# Side-chain replacements in a nanobody directed at a fungal thioesterase-like domain

The target was a fluoroacetyl-CoA-specific thioesterase-like domain-containing protein from Mycosphaerellales.

Target sequence: MAGGQLKDGTTLTSHFKVLESDLASVVSPDPTDVHARVLATPRVIAFMEMVSARMLVPHLAPGQLSVGVKVDDMTHSAATQVGKEVSVTATFLRKEGKKFLFDVVAADGAGEIGKARHERAIVDEERLMSGARKRAAGGSKI

Starting nanobody, numbered sequentially along the chain: QVQLVETGGGLVQPGGSLRLSCTASGFISSNDYMTWYRQAPGKQRELVAVIFGDNGETNYTDSVRGRFTISRDNTKNMVYLQMNSLKPEDTAVYYCNVGNSKSWGQGTQVTVSS

The two are predicted to dock like this:
């Protein structure tokens, strides 16, 4: 757990109250878009990434952070109104090379609302920013 | 730039309790996480506990789970570590941190000895 090796099958659950800033109508400010007043799919993805990242915090050296690499097979299958609580559970599956693989499930009081497969990598912040600047100058990818 | 000041360390008998405090000065986002680390002589600094700013959820290294409790007061930019059932192996200098900053305070010494 914290301070030790991250074991396959470890889970972490976090809870998020749906805020006005999380609604589809707010996430897409384009006046030609029509959205219901429910939790936006991009925010479900954000919650999924946050929980997965939190599981990695104990394994970060100073100056390191984790970054999202991939989100696969994402489904958002039910609507959740503002003010309701969403629980998100990440399960660490395994490490493949430098990537940490997660299964992530989101639920509200009525049941599951979404799921995805997620991959993260641990990187040094200064090296990440140097790579971004190099790409902007016509260099290689991160 | 964040400055960190740890207090509350001391000499305590095995089985005793201490409460550590950390004052963080400077700007701290409510979404930042705060941590306690410790470093015993001759060992690497290791994570002890973490608390997340937005929902208050916590995590602990296995050797302290059930004995230590991290908490925070966002209105005062403070984080605390309540240490119960202390053991000689808990002897270390304790440091707090905000996020995963490379900046450290002086730490506070905890010594658990008969």
């Amino acid at each position: 757990m914290a301070g030790g090796q991250l074991k396959d099958g470890t889970t972490l659950t976090s809870h998020f109250k749906v805020l006005e800033s999380d609604l589809a109508s707010v996430v897409s400010p384009d006046p030609t878009d029509v959205h219901a007043r429910v939790l936006a799919t991009p925010r479900v993805i954000a919650f999924m990434e946050m929980v997965s990242a939190r599981m990695l915090v104990p394994h970060l050296a100073p100056g390191q952070l984790s970054v999202g690499v991939k989100v696969d097979d994402m489904t958002h299958s039910a609507a959740t109104q503002v003010g309701k609580e969403v629980s998100v559970t990440a399960t660490f599956l395994r490490k493949e090379g430098k990537k940490f693989l997660f299964d992530v499930v989101a639920a509200d009081g009525a049941g599951e609302i979404g799921k995805a497969r997620h991959e993260r990598a641990i990187v040094d912040e200064e090296r990440l920013m140097s790579g971004a600047r190099k790409r902007a100058a016509g260099g290689s990818k991160i | 730039q964040v400055q960190l000041v740890e207090t509350g360390g001391g000499l305590v008998q095995p089985g005793g309790s201490l409460r550590l405090s950390c004052t963080a000065s400077g700007f701290i986002s409510s979404n930042d996480y705060m941590t306690w680390y410790r470093q015993a002589p001759g060992k690497q600094r290791e994570l002890v506990a973490v608390i997340f700013g937005d929902n208050g959820e916590t995590n602990y290294t296995d050797s302290v789970r059930g004995r230590f409790t991290i908490s925070r007061d966002n209105t005062k930019n403070m984080v605390y570590l309540q240490m119960n059932s202390l053991k000689p192996e808990d002897t270390a200098v304790y440091y707090c941190n905000v996020g995963n900053s490379k900046s450290w305070g002086q730490g506070t010494q905890v010594t658990v000895s008969s």

Nothing was measured in the laboratory; the structures and the effect assigned to each change came from computational prediction.

## CDR2 and CDR3 at the target's helix and loops

The first trial, Asn59→Ile in CDR2, produced a large predicted gain in affinity. Asparagine had only grazed the target's Pro58, whereas isoleucine packed against it, and the binder's Val50 came into contact with the target's Val57. A branched hydrocarbon probably suited this nonpolar patch better than an amide. Ile59 was carried forward.

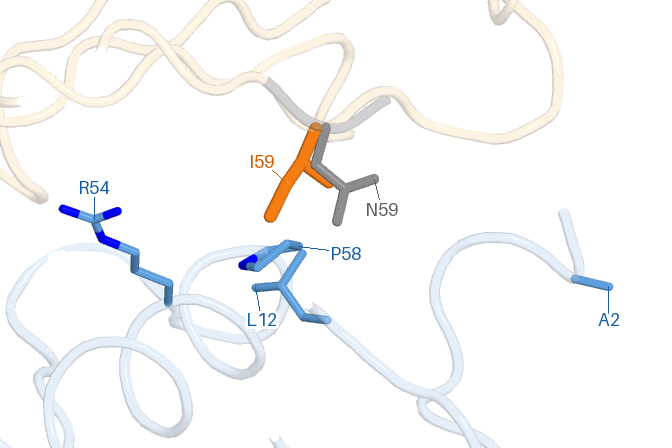
Asn59→Ile near target Ala2, Leu12, Arg54 and Pro58, with the old side chain in gray, the new one in orange and target residues in blue. The close-ups each come from a single predicted structure, whose polar contacts are dashed; the text goes by what most predictions agree on, which may be fewer bonds.

Lys102→Arg, in CDR3, left predicted affinity essentially unchanged. Both side chains lay against the target's Pro62 and Gly63, while the salt bridge moved from target Glu126 to Asp124. One ion pair had apparently been traded for an equivalent one, and lysine stayed.

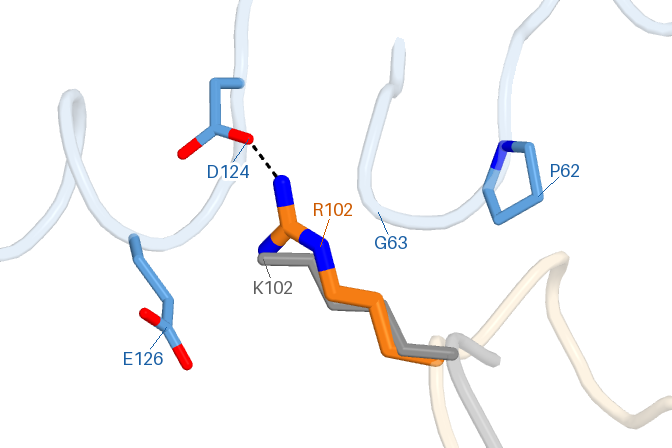
Lys102→Arg beside target Pro62, Gly63, Asp124 and Glu126.

The CDR2 replacement Glu57→Phe was predicted to destabilize the complex. Glutamate had hydrogen-bonded to the target's Ser14 and His15 backbone and formed a salt bridge with its Arg54. Phenylalanine could make neither kind of bond, and its packing against target Leu12 and Arg54 seemingly did not compensate. Glutamate was retained.

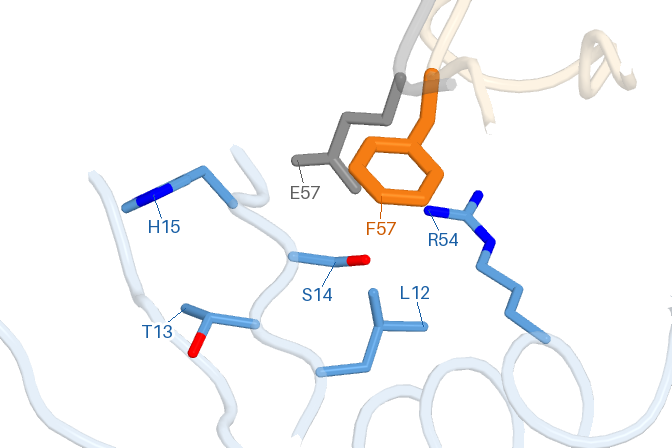
Glu57→Phe with target Leu12, Thr13, Ser14, His15 and Arg54.

With Lys102→Pro, predicted affinity decreased. Proline made no lasting contact with the target, giving up both the packing on Pro62 and Gly63 and the salt bridge to Glu126. Since arginine had been tolerated, the position appeared to favor a long, positively charged side chain. Proline was discarded.

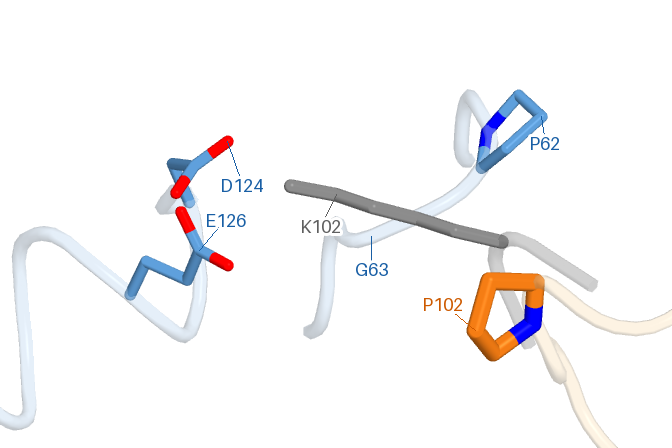
Lys102→Pro near target Pro62, Gly63, Asp124 and Glu126.

Asp54→Glu, in CDR2, had no appreciable predicted effect and was not adopted. The longer acid lost the salt bridge to the target's Arg54 without finding another steady partner, and the binder's framework Trp104 lost contact with target Pro62. This suggested that the ion pair made by Asp54 was dispensable.

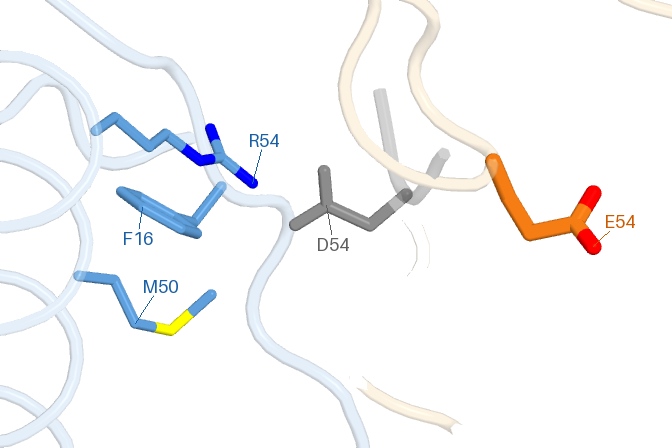
Asp54→Glu with target Phe16, Met50 and Arg54.

The CDR3 replacement Ser101→Asn was expected to enhance affinity. Both residues merely brushed the target's Pro62, but the neighboring binder residue, Asn100, changed partners. It gained packing on target Gly63 and a hydrogen bond to Glu125, while losing one to the Ala61 backbone. The benefit was therefore probably indirect, arising from how the loop sat. Asn101 joined the best design so far.

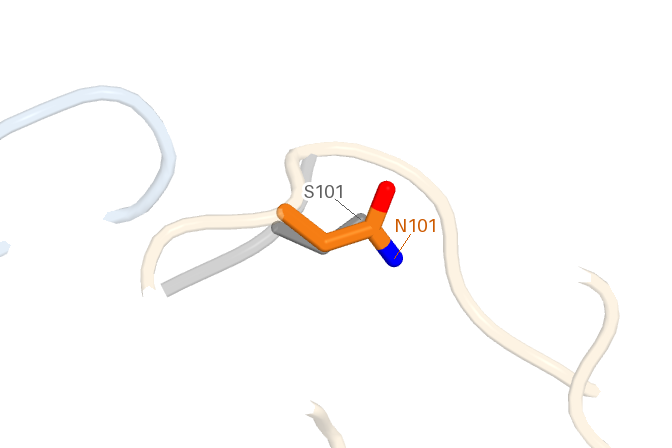
Ser101→Asn, with no target residue close enough to be drawn.

## Binder position 52 and the surrounding loops

Phe52→Met, in CDR2, caused a large predicted loss and was rejected. The phenyl ring had rested on both Arg54 and Val57 of the target's helix, whereas methionine touched only Arg54. A flexible chain, although hydrophobic, seemed a poor substitute for a flat ring spanning the two residues.

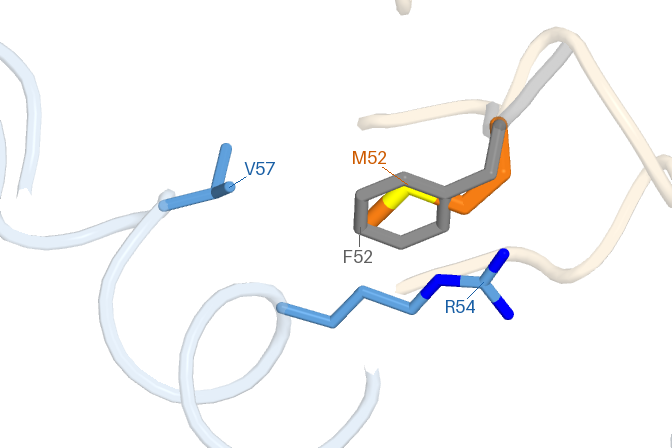
Phe52→Met against target Arg54 and Val57.

The combination Tyr33→Val + Asn55→Pro + Ile59→Met + Asn100→Phe was predicted to destabilize the complex severely. In the best design so far, Tyr33 of CDR1 and Ile59 had packed on the target's Val57 and Pro58, respectively. Asn55 had hydrogen-bonded to target Arg54 and the His15 backbone, and Asn100 to target Glu125 and the backbones of Gly63 and Gln64. The variant could not be placed reliably on the target, so its contacts were unknown. Polar and nonpolar partners had changed together, and no single replacement could be blamed. None was kept.

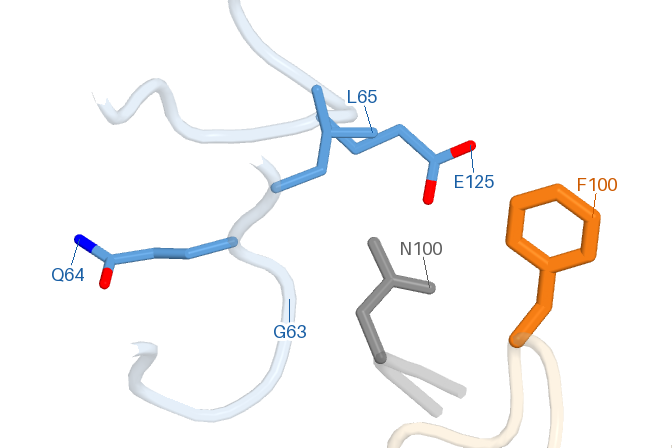
Asn100→Phe near target Gly63, Gln64, Leu65 and Glu125, with the variant laid onto the earlier design's pose.

Predicted affinity fell with Phe52→Tyr. Tyrosine preserved the packing on target Arg54 and Val57 and added a hydrogen bond to the Arg54 backbone, while the binder's Glu46 gained contact with target Ala2. These contacts did not explain the loss, although accommodating a hydroxyl here may have carried a cost. Phenylalanine remained.

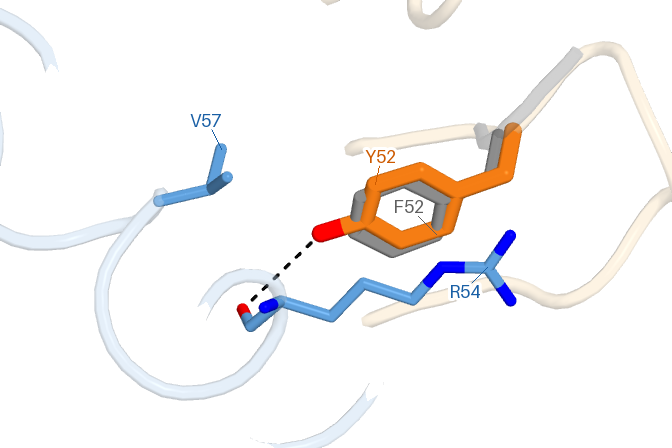
Phe52→Tyr beside target Arg54 and Val57.

Phe52→Val was expected to reduce affinity sharply and was also set aside. No dependable binding arrangement emerged, but valine was plausibly too short to cover target Arg54 and Val57 as the ring had. Together with the methionine result, this suggested that shape mattered here as well as hydrophobicity.

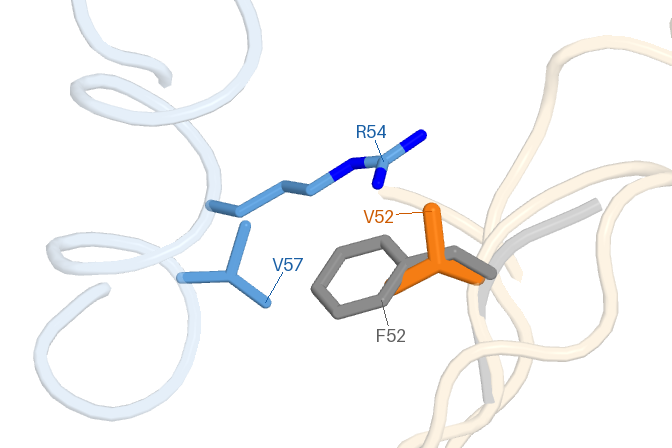
Phe52→Val with target Arg54 and Val57, the variant laid onto the earlier design's pose.

## Around the target's Phe16, Arg54 and acidic residues

Ser29→Asn + Asp54→Tyr + Asn55→Asp + Lys102→Arg increased predicted affinity. Position 29, in CDR1, made no steady contact before or after. Tyr54 packed on the target's Phe16, and the salt bridge to target Arg54 passed from binder position 54 to Asp55, replacing the hydrogen bonds Asn55 had made to Arg54 and His15. Arg102 paired with both Asp124 and Glu126 of the target, where lysine in the preceding design had only packed on Gly63. The binder's Glu57, meanwhile, lost its packing on target Ser14 and its bond to the His15 backbone.

Adding aromatic packing while keeping an acid beside the target's arginine may have helped, but the gain could not be assigned to one replacement, and Arg102 alone had earlier been neutral. All four were carried forward.

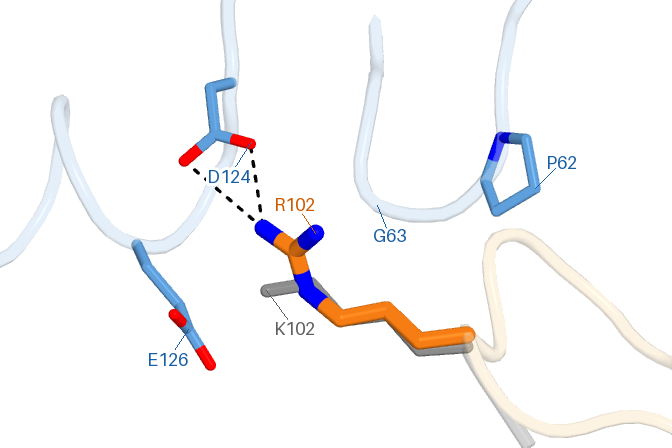
Lys102→Arg, one of the combined replacements, with target Pro62, Gly63, Asp124 and Glu126.

Tyr54→Phe made little predicted difference. Phenylalanine maintained the contact with target Phe16 and also reached Met50, suggesting that the hydroxyl was unnecessary for this packing. The best design so far kept tyrosine.

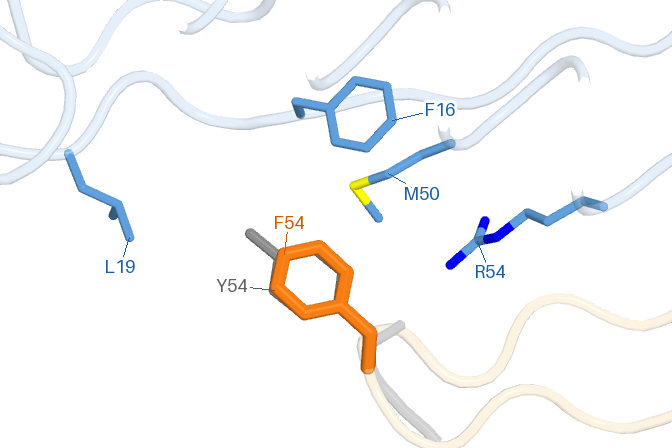
Tyr54→Phe near target Phe16, Leu19, Met50 and Arg54.

Glu57→Trp gave a predicted loss and was not retained. By this stage glutamate only skimmed the target's Ser14 and Arg54, so broken bonds could hardly account for the result. Tryptophan packed on target Leu12, as phenylalanine had. Both results suggested that a bulky aromatic group was less suitable than an acid in this partly polar setting.

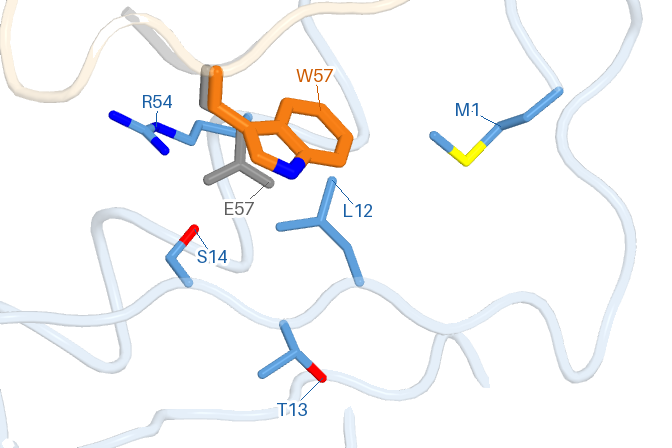
Glu57→Trp with target Met1, Leu12, Thr13, Ser14 and Arg54.

## The Arg54–Pro58 surface and neighboring target sites

Phe52→Tyr, now made in the design carrying Tyr54 and Asp55, was predicted to destabilize the complex. As before, tyrosine packed on target Arg54 and Val57 and hydrogen-bonded to the Arg54 backbone. The extra bond thus brought no predicted benefit in either background, and phenylalanine was kept.

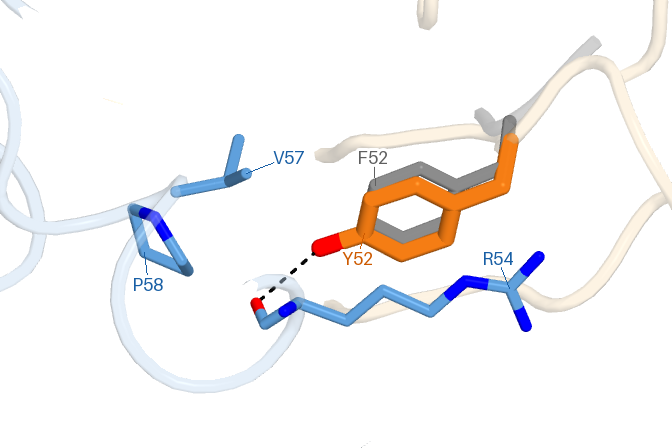
Phe52→Tyr with target Arg54, Val57 and Pro58.

Tyr54→Asp + Asp55→Asn + Ile59→Asn + Arg102→Lys restored four starting residues, and predicted affinity decreased steeply. Asp54 and Asn55 bonded to the target's Arg54 again, and the binder's Glu57 recovered its contacts with target Ser14 and His15. Lys102 touched target Pro62 and Gly63 but kept only the Glu126 salt bridge. Lost was the packing of binder positions 54, 59 and 50 on target Phe16, Pro58 and Val57, respectively. The recovered polar contacts apparently could not offset this. The first trial made the loss of Ile59 a likely contributor, though it was not isolated here. The reversions were rejected.

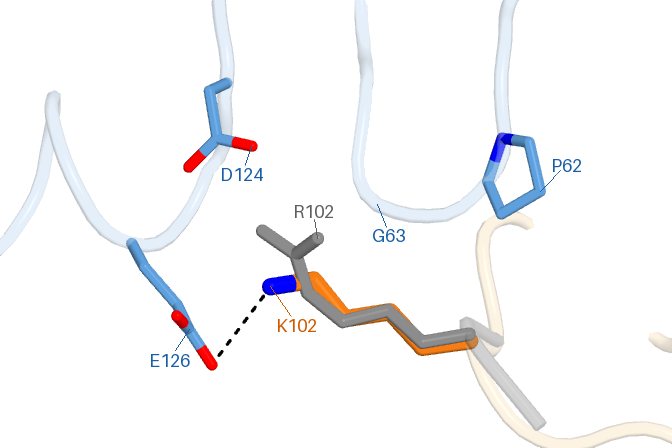
Arg102→Lys, one of the combined replacements, beside target Pro62, Gly63, Asp124 and Glu126.

Tyr33→Phe, in CDR1, was expected to reduce affinity greatly. Both rings packed on the target's Val57, so the contacts offered no explanation. Only the hydroxyl had been removed, which implied a role for it, perhaps in positioning the binder's own loops. Tyrosine was retained.

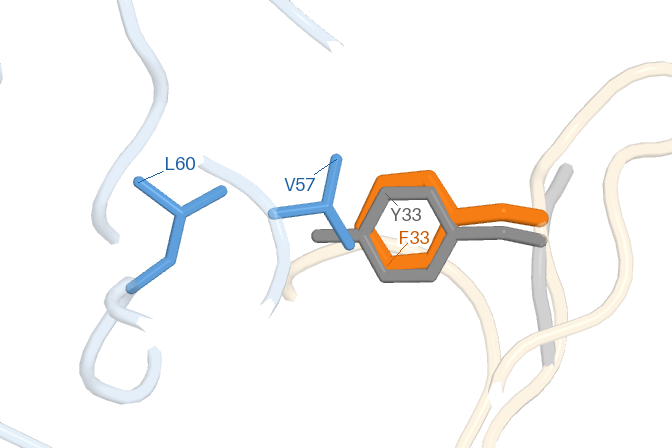
Tyr33→Phe near target Val57 and Leu60.

## The interface as a whole

The best design overall carried Ser29→Asn + Asp54→Tyr + Asn55→Asp + Asn59→Ile + Ser101→Asn + Lys102→Arg. It showed a large predicted gain over the starting nanobody, although its modelled interface was only moderately confident.

Final sequence: QVQLVETGGGLVQPGGSLRLSCTASGFINSNDYMTWYRQAPGKQRELVAVIFGYDGETIYTDSVRGRFTISRDNTKNMVYLQMNSLKPEDTAVYYCNVGNNRSWGQGTQVTVSS

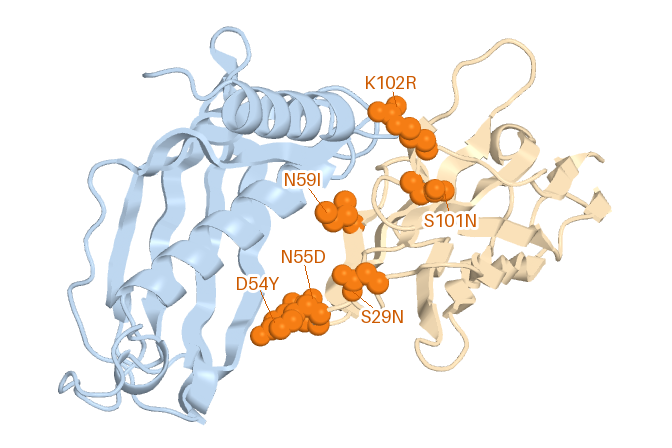
The whole final complex, with the target in pale blue, the binder in pale orange and side chains that differ from the start as orange spheres.

The predictions favored, above all, close packing on the target's Arg54, Val57 and Pro58. This called for a branched hydrophobic residue, isoleucine, at binder position 59, an unsubstituted phenyl ring at 52 and tyrosine with its hydroxyl at 33, accompanied by Val50 and framework Leu47. Alongside, the favored design placed an aromatic ring at 54 against target Phe16 and an acid at 55 against target Arg54, although these were introduced only as part of a group. In CDR3, the predictions favored asparagine at 101, next to an Asn100 that bonded to the target's Gly63–Gln64 backbone and Glu125, and lysine or arginine at 102 facing target Asp124 and Glu126.

The binder choices predicted to reduce affinity were methionine, valine or tyrosine at 52, phenylalanine at 33, large aromatic residues at 57 and proline at 102. An additional hydrogen bond or packing contact was not in itself enough to produce a predicted gain.